Biochemist: The target is tellurite resistance protein TerB: MEDTDLVASLIPAIEQQLESPETPFVKKTYERLMKDEETDEEDVLYMMAICLADESNRMFIDKRDFDIARYKELLDALPEIPQG

The starting antibody Fv, numbered sequentially along each chain, is: VH: EVQLLESGGGLVQPGGSLRLSCAASGFTFSDFKMSWVRQAPGKGLEWVSSILKVGGDTYYADSVKGRFTISRDNSKNTLYLQMNSLRAEDTAVYYCARGPSYGVPGEGGAAVWGQGTTVTVSS VL: QAVLTQPASLSASPGASASLTCTLRSGSGRSIGSVYWYQQKPGSPPQYLLRYLADSIKQQGSGVPSRFSGSKDASANAGILLISGLQSEDEADYYCMIVHNNKGVFGGGTKLTVL

This is the structural model for those sequences.
Amino acid sequence: MEDTDLVASLIPAIEQQLESPETPFVKKTYERLMKDEETDEEDVLYMMAICLADESNRMFIDKRDFDIARYKELLDALPEIPQG
Amino acid sequence: EVQLLESGGGLVQPGGSLRLSCAASGFTFSDFKMSWVRQAPGKGLEWVSSILKVGGDTYYADSVKGRFTISRDNSKNTLYLQMNSLRAEDTAVYYCARGPSYGVPGEGGAAVWGQGTTVTVSS
Amino acid sequence: QAVLTQPASLSASPGASASLTCTLRSGSGRSIGSVYWYQQKPGSPPQYLLRYLADSIKQQGSGVPSRFSGSKDASANAGILLISGLQSEDEADYYCMIVHNNKGVFGGGTKLTVL
């Protein structure tokens, strides 16, 4: 049985966004979270991928375009994880 | 197959220098945090230094800060540890370690350790 | 500043369970984050077992059977490695590690004996 983690599969997209001048708020979130004393880089990336997955799922369910403002709000709330 | 192969260990006098290398293969090297961990004879594991995958920031144990420098060359898939001003307490097996990654699913994202290279600091 | 404490030794019978603890004491009083677990047999490098932050944020190592699992005891500020269905090959040293201020911190290790 393949153990597929759909959230984890979005981590490469988070990493692309960290390097993109078009999504500076993503890098700012990463930098903010990495200042926490008990923060691990992989956990930060995973939490950010949860936010991306949440908005991506909302696009699908609500049949609308990706909402960058909502995505930013989810990231700003981290380390508080979206409730779904 | 993921492999980490350390080299550069040896016998050195106190105050000397050594450069350790870790050749990585079988994975996308730049996708992973890399670390050096050491183990003195008959002792437990001691973290020495890490270099992050995002931004390449480096961190050091207090016992080695200012004396050791971690670096990576992603084009050569190689991790380095430059060790200066060596002391008897630096005597250990030095392991190259790949940190785990959530973003690489399944077995490919697991942490991996090399076989180690021995550093002996003795008069 | 940050110290991870593990019991030096633990014994358990084949088929039983062992609960290995890894307690964080830090000057800041911060809650323990992700806990990494490694197994080391004599003459060999350590091997990755698993990482645990929360039930929704965890990772099993390559080829590590599900009888190895992680959890936390928040009241003790400790990570826990549970090994169920103990087998003789589980006899080894077990190390926990955390990241604190972006630096690794290892516990002193627990020698597990299976008798």

Where do they meet?

Structural biologist: At TerB's acidic loop, D36 to D40, and the nearby helices bearing E15, E41, E42, D43 and Y46. I label binder residues VH or VL; the rest are TerB's. All structures and binding effects here are computed, not measured.

Biochemist: What does S to R at VL position 56 do?

Structural biologist: The serine only grazes Y46. By the model, binding is about as likely as before, so the start remains the running best. Arginine adds a backbone hydrogen bond with Y46 and contact with I50, without evident benefit.

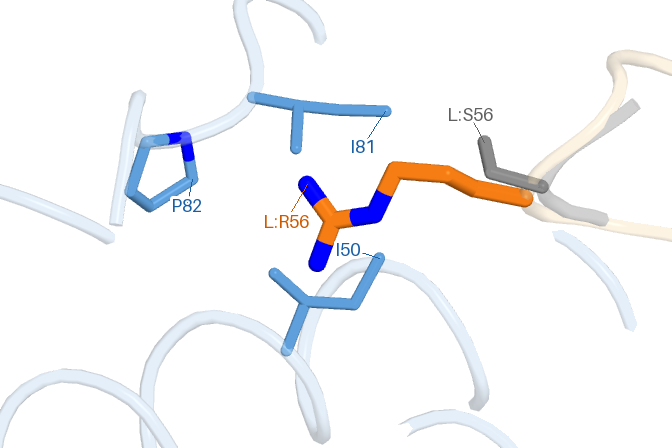
S to R at VL position 56 is shown near I50 and I81, with the old side chain gray, the new orange and target residues blue. Each close-up shows one of several predicted models, with close polar atoms joined by dashes; a bond that most other predictions lack is treated as absent in the text.

Biochemist: And K to Y at VH position 53, with G to K at VH position 103?

Structural biologist: The original lysine forms salt bridges with E15 and E42; the glycine skims A8, I11, P12 and E42. The model finds this variant more likely to bind, making it the running best. Tyrosine hydrogen-bonds to E15 and E42 and rests against E41 and L45, while the new lysine lies along I11 and P12 and pairs with E15. Together they probably add packing while keeping E15's charge partnered.

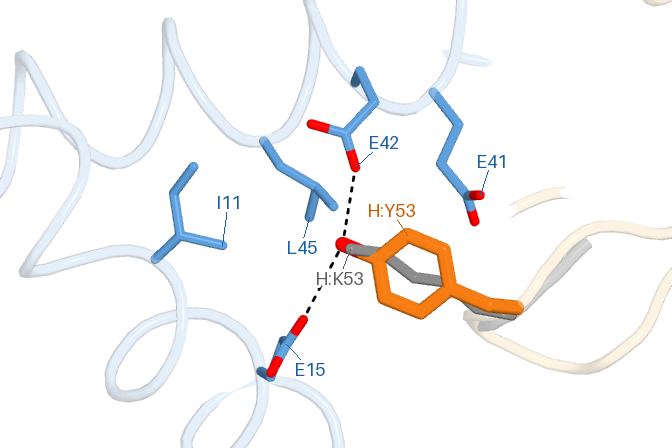
K to Y at VH position 53 appears with E15, E41, E42 and L45.

Biochemist: What about Y to R at VH position 102?

Structural biologist: The tyrosine nestles against E42, D43 and Y46, hydrogen-bonding with both acids. Predicted binding becomes far less likely. The binder shifts, and arginine meets E15 instead. Even on this acidic surface, charge apparently cannot replace the ring's fit.

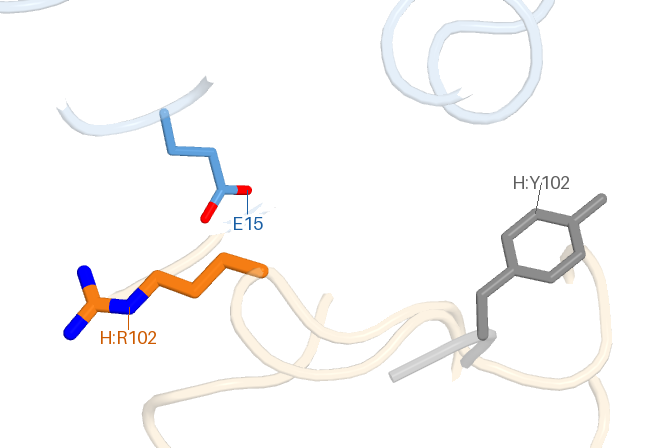
Y to R at VH position 102 appears near E15, with the old binder overlaid on the new pose.

Biochemist: Suppose that substitution comes with P to H at VH position 100?

Structural biologist: The proline just brushes E42. This variant is also far less likely to bind than the running best, by the model. In a shifted pose, histidine hydrogen-bonds to E41 and arginine pairs with E19 and E41, seemingly too little to offset the missing tyrosine.

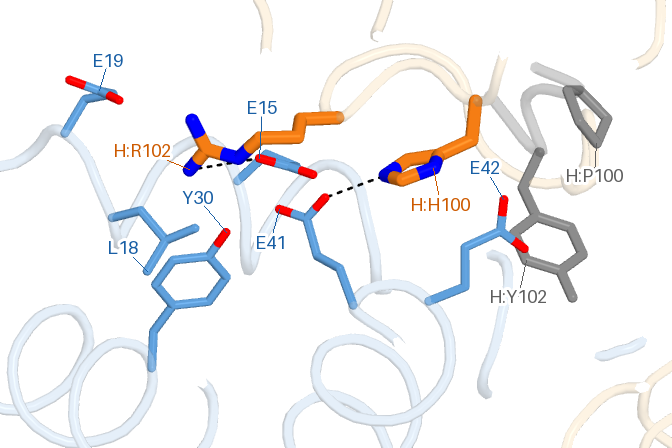
P to H at VH position 100 and Y to R at 102 appear near E19, E41 and E42, with the old binder overlaid on the new pose.

Biochemist: How about V to L at VH position 54, with Y to N at VL position 36?

Structural biologist: The valine touches Y30 and E41; the tyrosine hydrogen-bonds to D40. The model makes binding far less likely. No reliable pose emerges, so contacts cannot explain why.

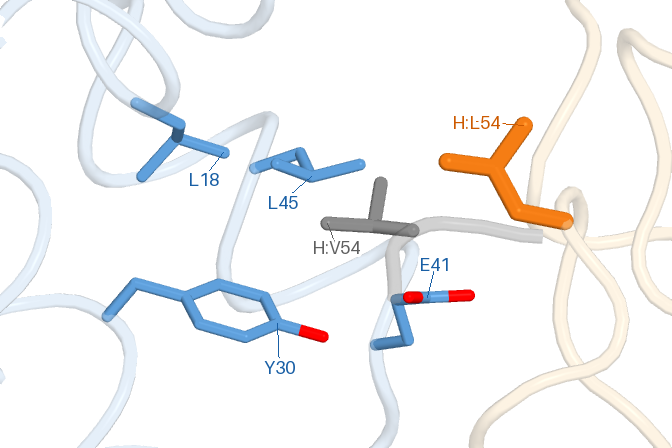
V to L at VH position 54 is overlaid on the earlier pose, near Y30 and E41.

Biochemist: And K to Y at VH position 103, with V to H at VL position 99?

Structural biologist: The lysine contacts I11, P12 and E15; the valine meets D40. Binding is far less likely in the prediction. Tyrosine covers A8, S9, I11 and P12, and histidine still meets D40. The lost E15 salt bridge is a plausible cause, though histidine may contribute.

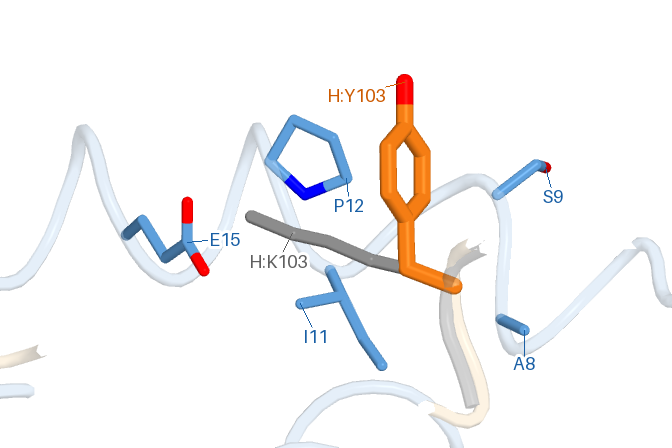
K to Y at VH position 103 appears with A8, I11, P12 and E15.

Biochemist: What about K to I at VH position 103, with S to R at VL position 28?

Structural biologist: The lysine pairs with E15, and the serine hydrogen-bonds to E37. The model rates this variant far less likely to bind. Isoleucine retains only I11, while arginine forms a salt bridge with E37. That bridge apparently cannot compensate for the one lost at E15.

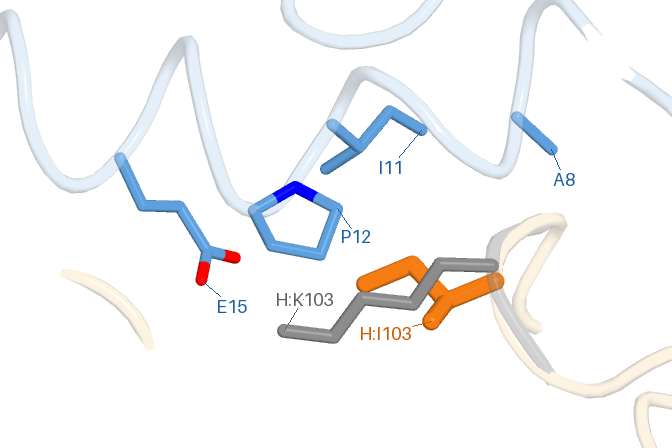
K to I at VH position 103 appears with I11, P12 and E15.

Biochemist: And K to A at VH position 33, with L to Y at VL position 53?

Structural biologist: The lysine pairs with D40; the leucine rests on D43. Modelled binding becomes far less likely. The pose moves, with alanine making no lasting contact and tyrosine meeting A77. Lost charge, added bulk or both could be responsible.

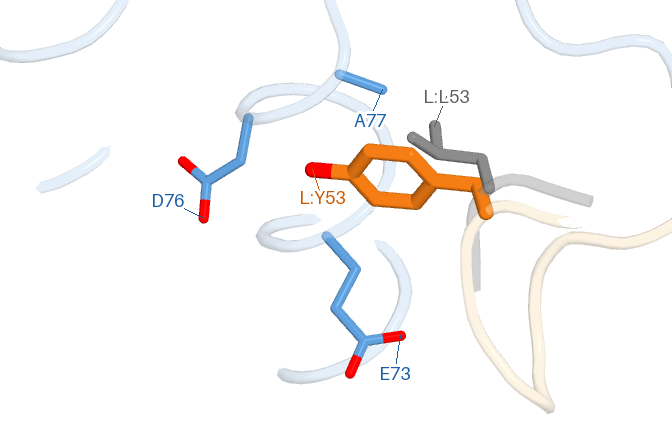
L to Y at VL position 53 appears near A77, with the old binder overlaid on the new pose.

Biochemist: What does G to F at VH position 55 do?

Structural biologist: The glycine has no stable contact. This variant is more likely to bind, by the model, and becomes the running best. Phenylalanine lies against K27 and Y30. Covering their nonpolar surfaces probably outweighs the polar contacts lost elsewhere, with D40, E41 and E42.

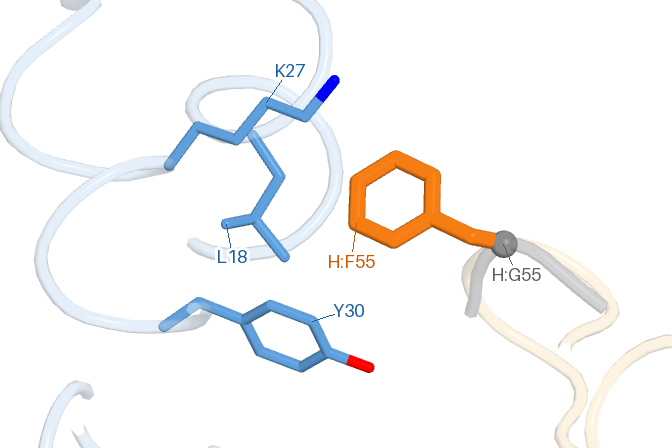
G to F at VH position 55 appears with L18, K27 and Y30.

Biochemist: And F to E at VH position 55, with Y to L at VH position 102?

Structural biologist: The phenylalanine covers K27 and Y30; the tyrosine engages E42, D43 and Y46. The model judges binding far less likely. Glutamate pairs with K27 but sits near the like-charged E31, and leucine keeps only Y46. Repulsion and the loss of both rings may each contribute.

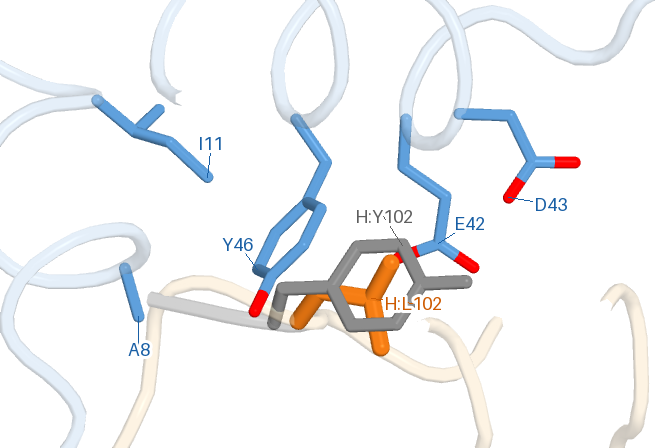
Y to L at VH position 102 appears with E42, D43 and Y46.

Biochemist: How about A to S at VH position 110, with S to K at VL position 26?

Structural biologist: The alanine has no persistent contact, and the original serine hardly reaches E38. Predicted binding is more likely, so both substitutions join the running best. Lysine forms salt bridges with E37 and E38, while the new serine finds no steady partner. Charge matching is the likelier explanation, though neither substitution is tested alone.

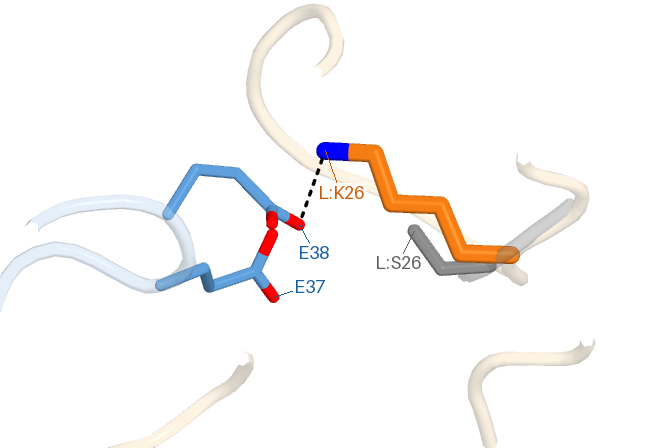
S to K at VL position 26 appears with E37 and E38.

Biochemist: What about F to R at VH position 55, with G to R at VL position 33?

Structural biologist: The phenylalanine rests on K27 and Y30; the glycine grazes E38. By the model, this variant is less likely to bind. VH R55 keeps Y30 and pairs with E31, and VL R33 pairs with D36, but VL K26 and VL R30 lose their salt bridges. The loop's positive partners may be competing.

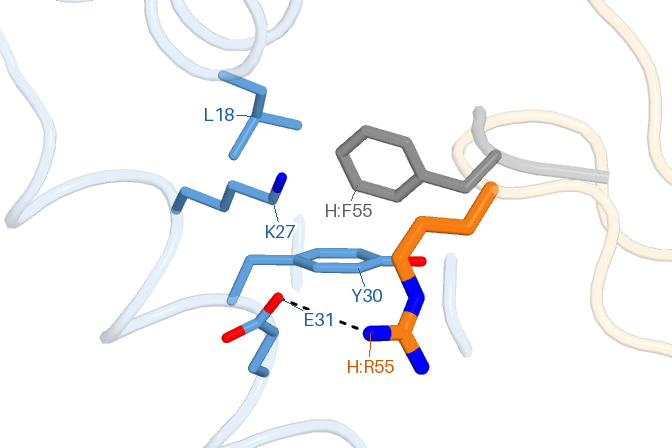
F to R at VH position 55 appears with K27, Y30 and E31.

Biochemist: And K to S at VH position 103, with I to Y at VL position 57?

Structural biologist: The lysine spans I11, P12 and E15; the isoleucine touches Y46 and I50. Binding comes out far less likely in the model. Tyrosine preserves the isoleucine's contacts, but serine keeps only I11, again suggesting that the E15 salt bridge matters.

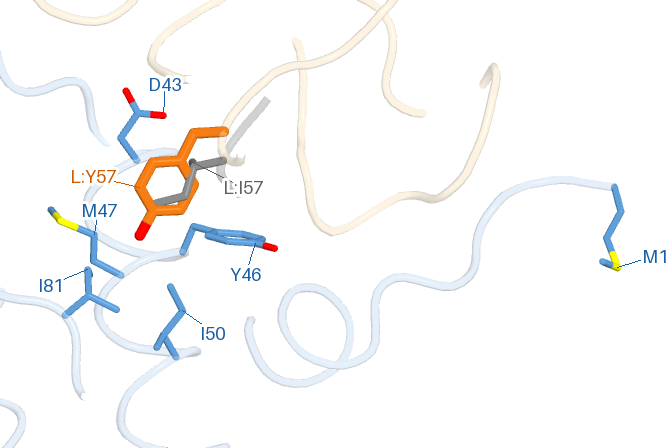
I to Y at VL position 57 appears with Y46 and I50.

Biochemist: What about R to Y at VL position 30, with N to Y at VL position 102?

Structural biologist: The arginine pairs with D36 and hydrogen-bonds to T39; the asparagine bonds to M34's backbone. The variant is predicted to be far less likely to bind. The pose changes: VL Y30 has no steady contact, while VL Y102 meets L33, D36 and P79. Trading charge for bulk may unseat the binder from the loop.

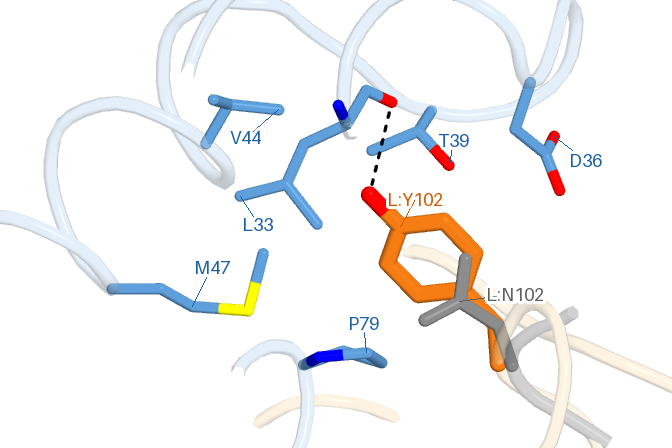
N to Y at VL position 102 appears near L33, D36 and P79, with the old binder overlaid on the new pose.

Biochemist: And Y to N at VL position 36, with S to E at VL position 56?

Structural biologist: The tyrosine hydrogen-bonds to D40; the serine brushes Y46. The model finds binding about equally likely, and the running best stands. Asparagine loses D40, which VL R51 picks up, and glutamate only skims Y46. This tolerance hints that leucine at VH position 54 drove the earlier setback, though the backgrounds differ.

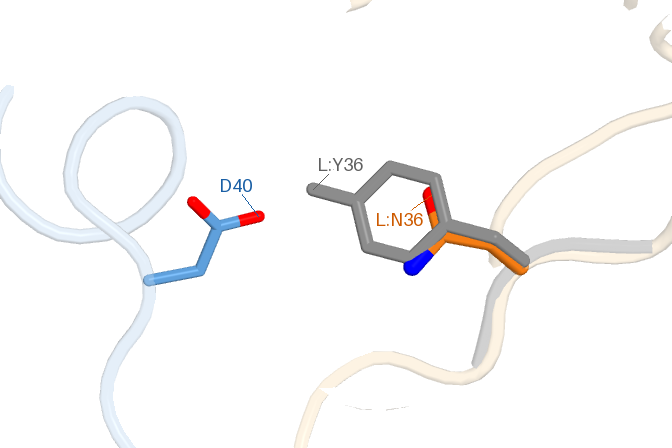
Y to N at VL position 36 appears with D40.

Biochemist: What does S to F at VL position 56 do?

Structural biologist: The serine scarcely meets Y46. The predicted likelihood of binding is essentially unchanged, so serine stays. Phenylalanine reaches I50 and I81, but packing elsewhere on E42 and D43 is lost, perhaps cancelling any gain.

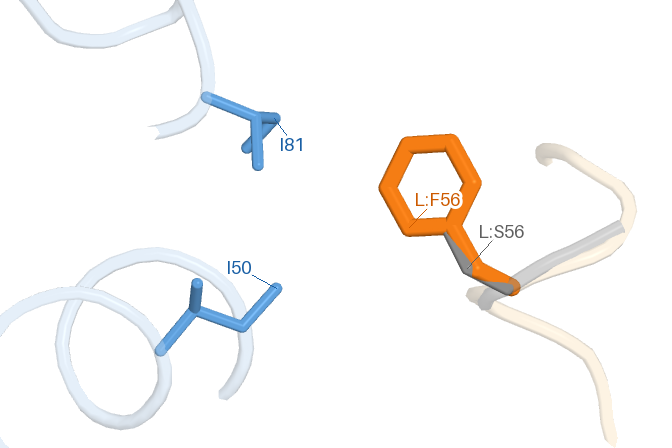
S to F at VL position 56 appears with I50 and I81.

Biochemist: Which design is best overall?

Structural biologist: The one carrying VH Y53, VH F55, VH K103, VH S110 and VL K26. By the model, it is far more likely to bind than the start, with a confidently predicted interface: VH: EVQLLESGGGLVQPGGSLRLSCAASGFTFSDFKMSWVRQAPGKGLEWVSSILYVFGDTYYADSVKGRFTISRDNSKNTLYLQMNSLRAEDTAVYYCARGPSYKVPGEGGSAVWGQGTTVTVSS VL: QAVLTQPASLSASPGASASLTCTLRKGSGRSIGSVYWYQQKPGSPPQYLLRYLADSIKQQGSGVPSRFSGSKDASANAGILLISGLQSEDEADYYCMIVHNNKGVFGGGTKLTVL

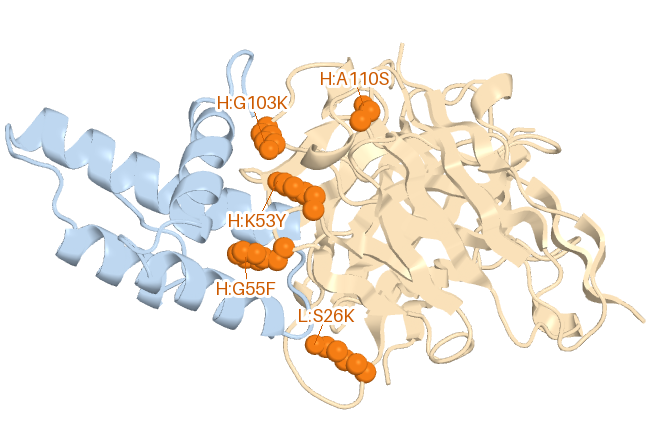
The final complex shows TerB in pale blue, the binder in pale orange and substituted side chains as orange spheres.

Biochemist: So what does this target want from a binder?

Structural biologist: The predictions favor aromatic rings against the helices: VH Y102 on E42, D43 and Y46, VH F55 on K27 and Y30, and VH Y53 on E15, E41 and L45. They also favor long, positive side chains at particular acids: VH K103 at E15, VL K26 at E37 and E38, and VL R30 at D36. Of these, only VH Y102 and VH F55 are supported by single substitutions. VL position 56 tolerates varied chemistry without benefit.

The predictions argue against removing those rings or charges, crowding the acidic loop with competing positive residues, and possibly enlarging VH V54.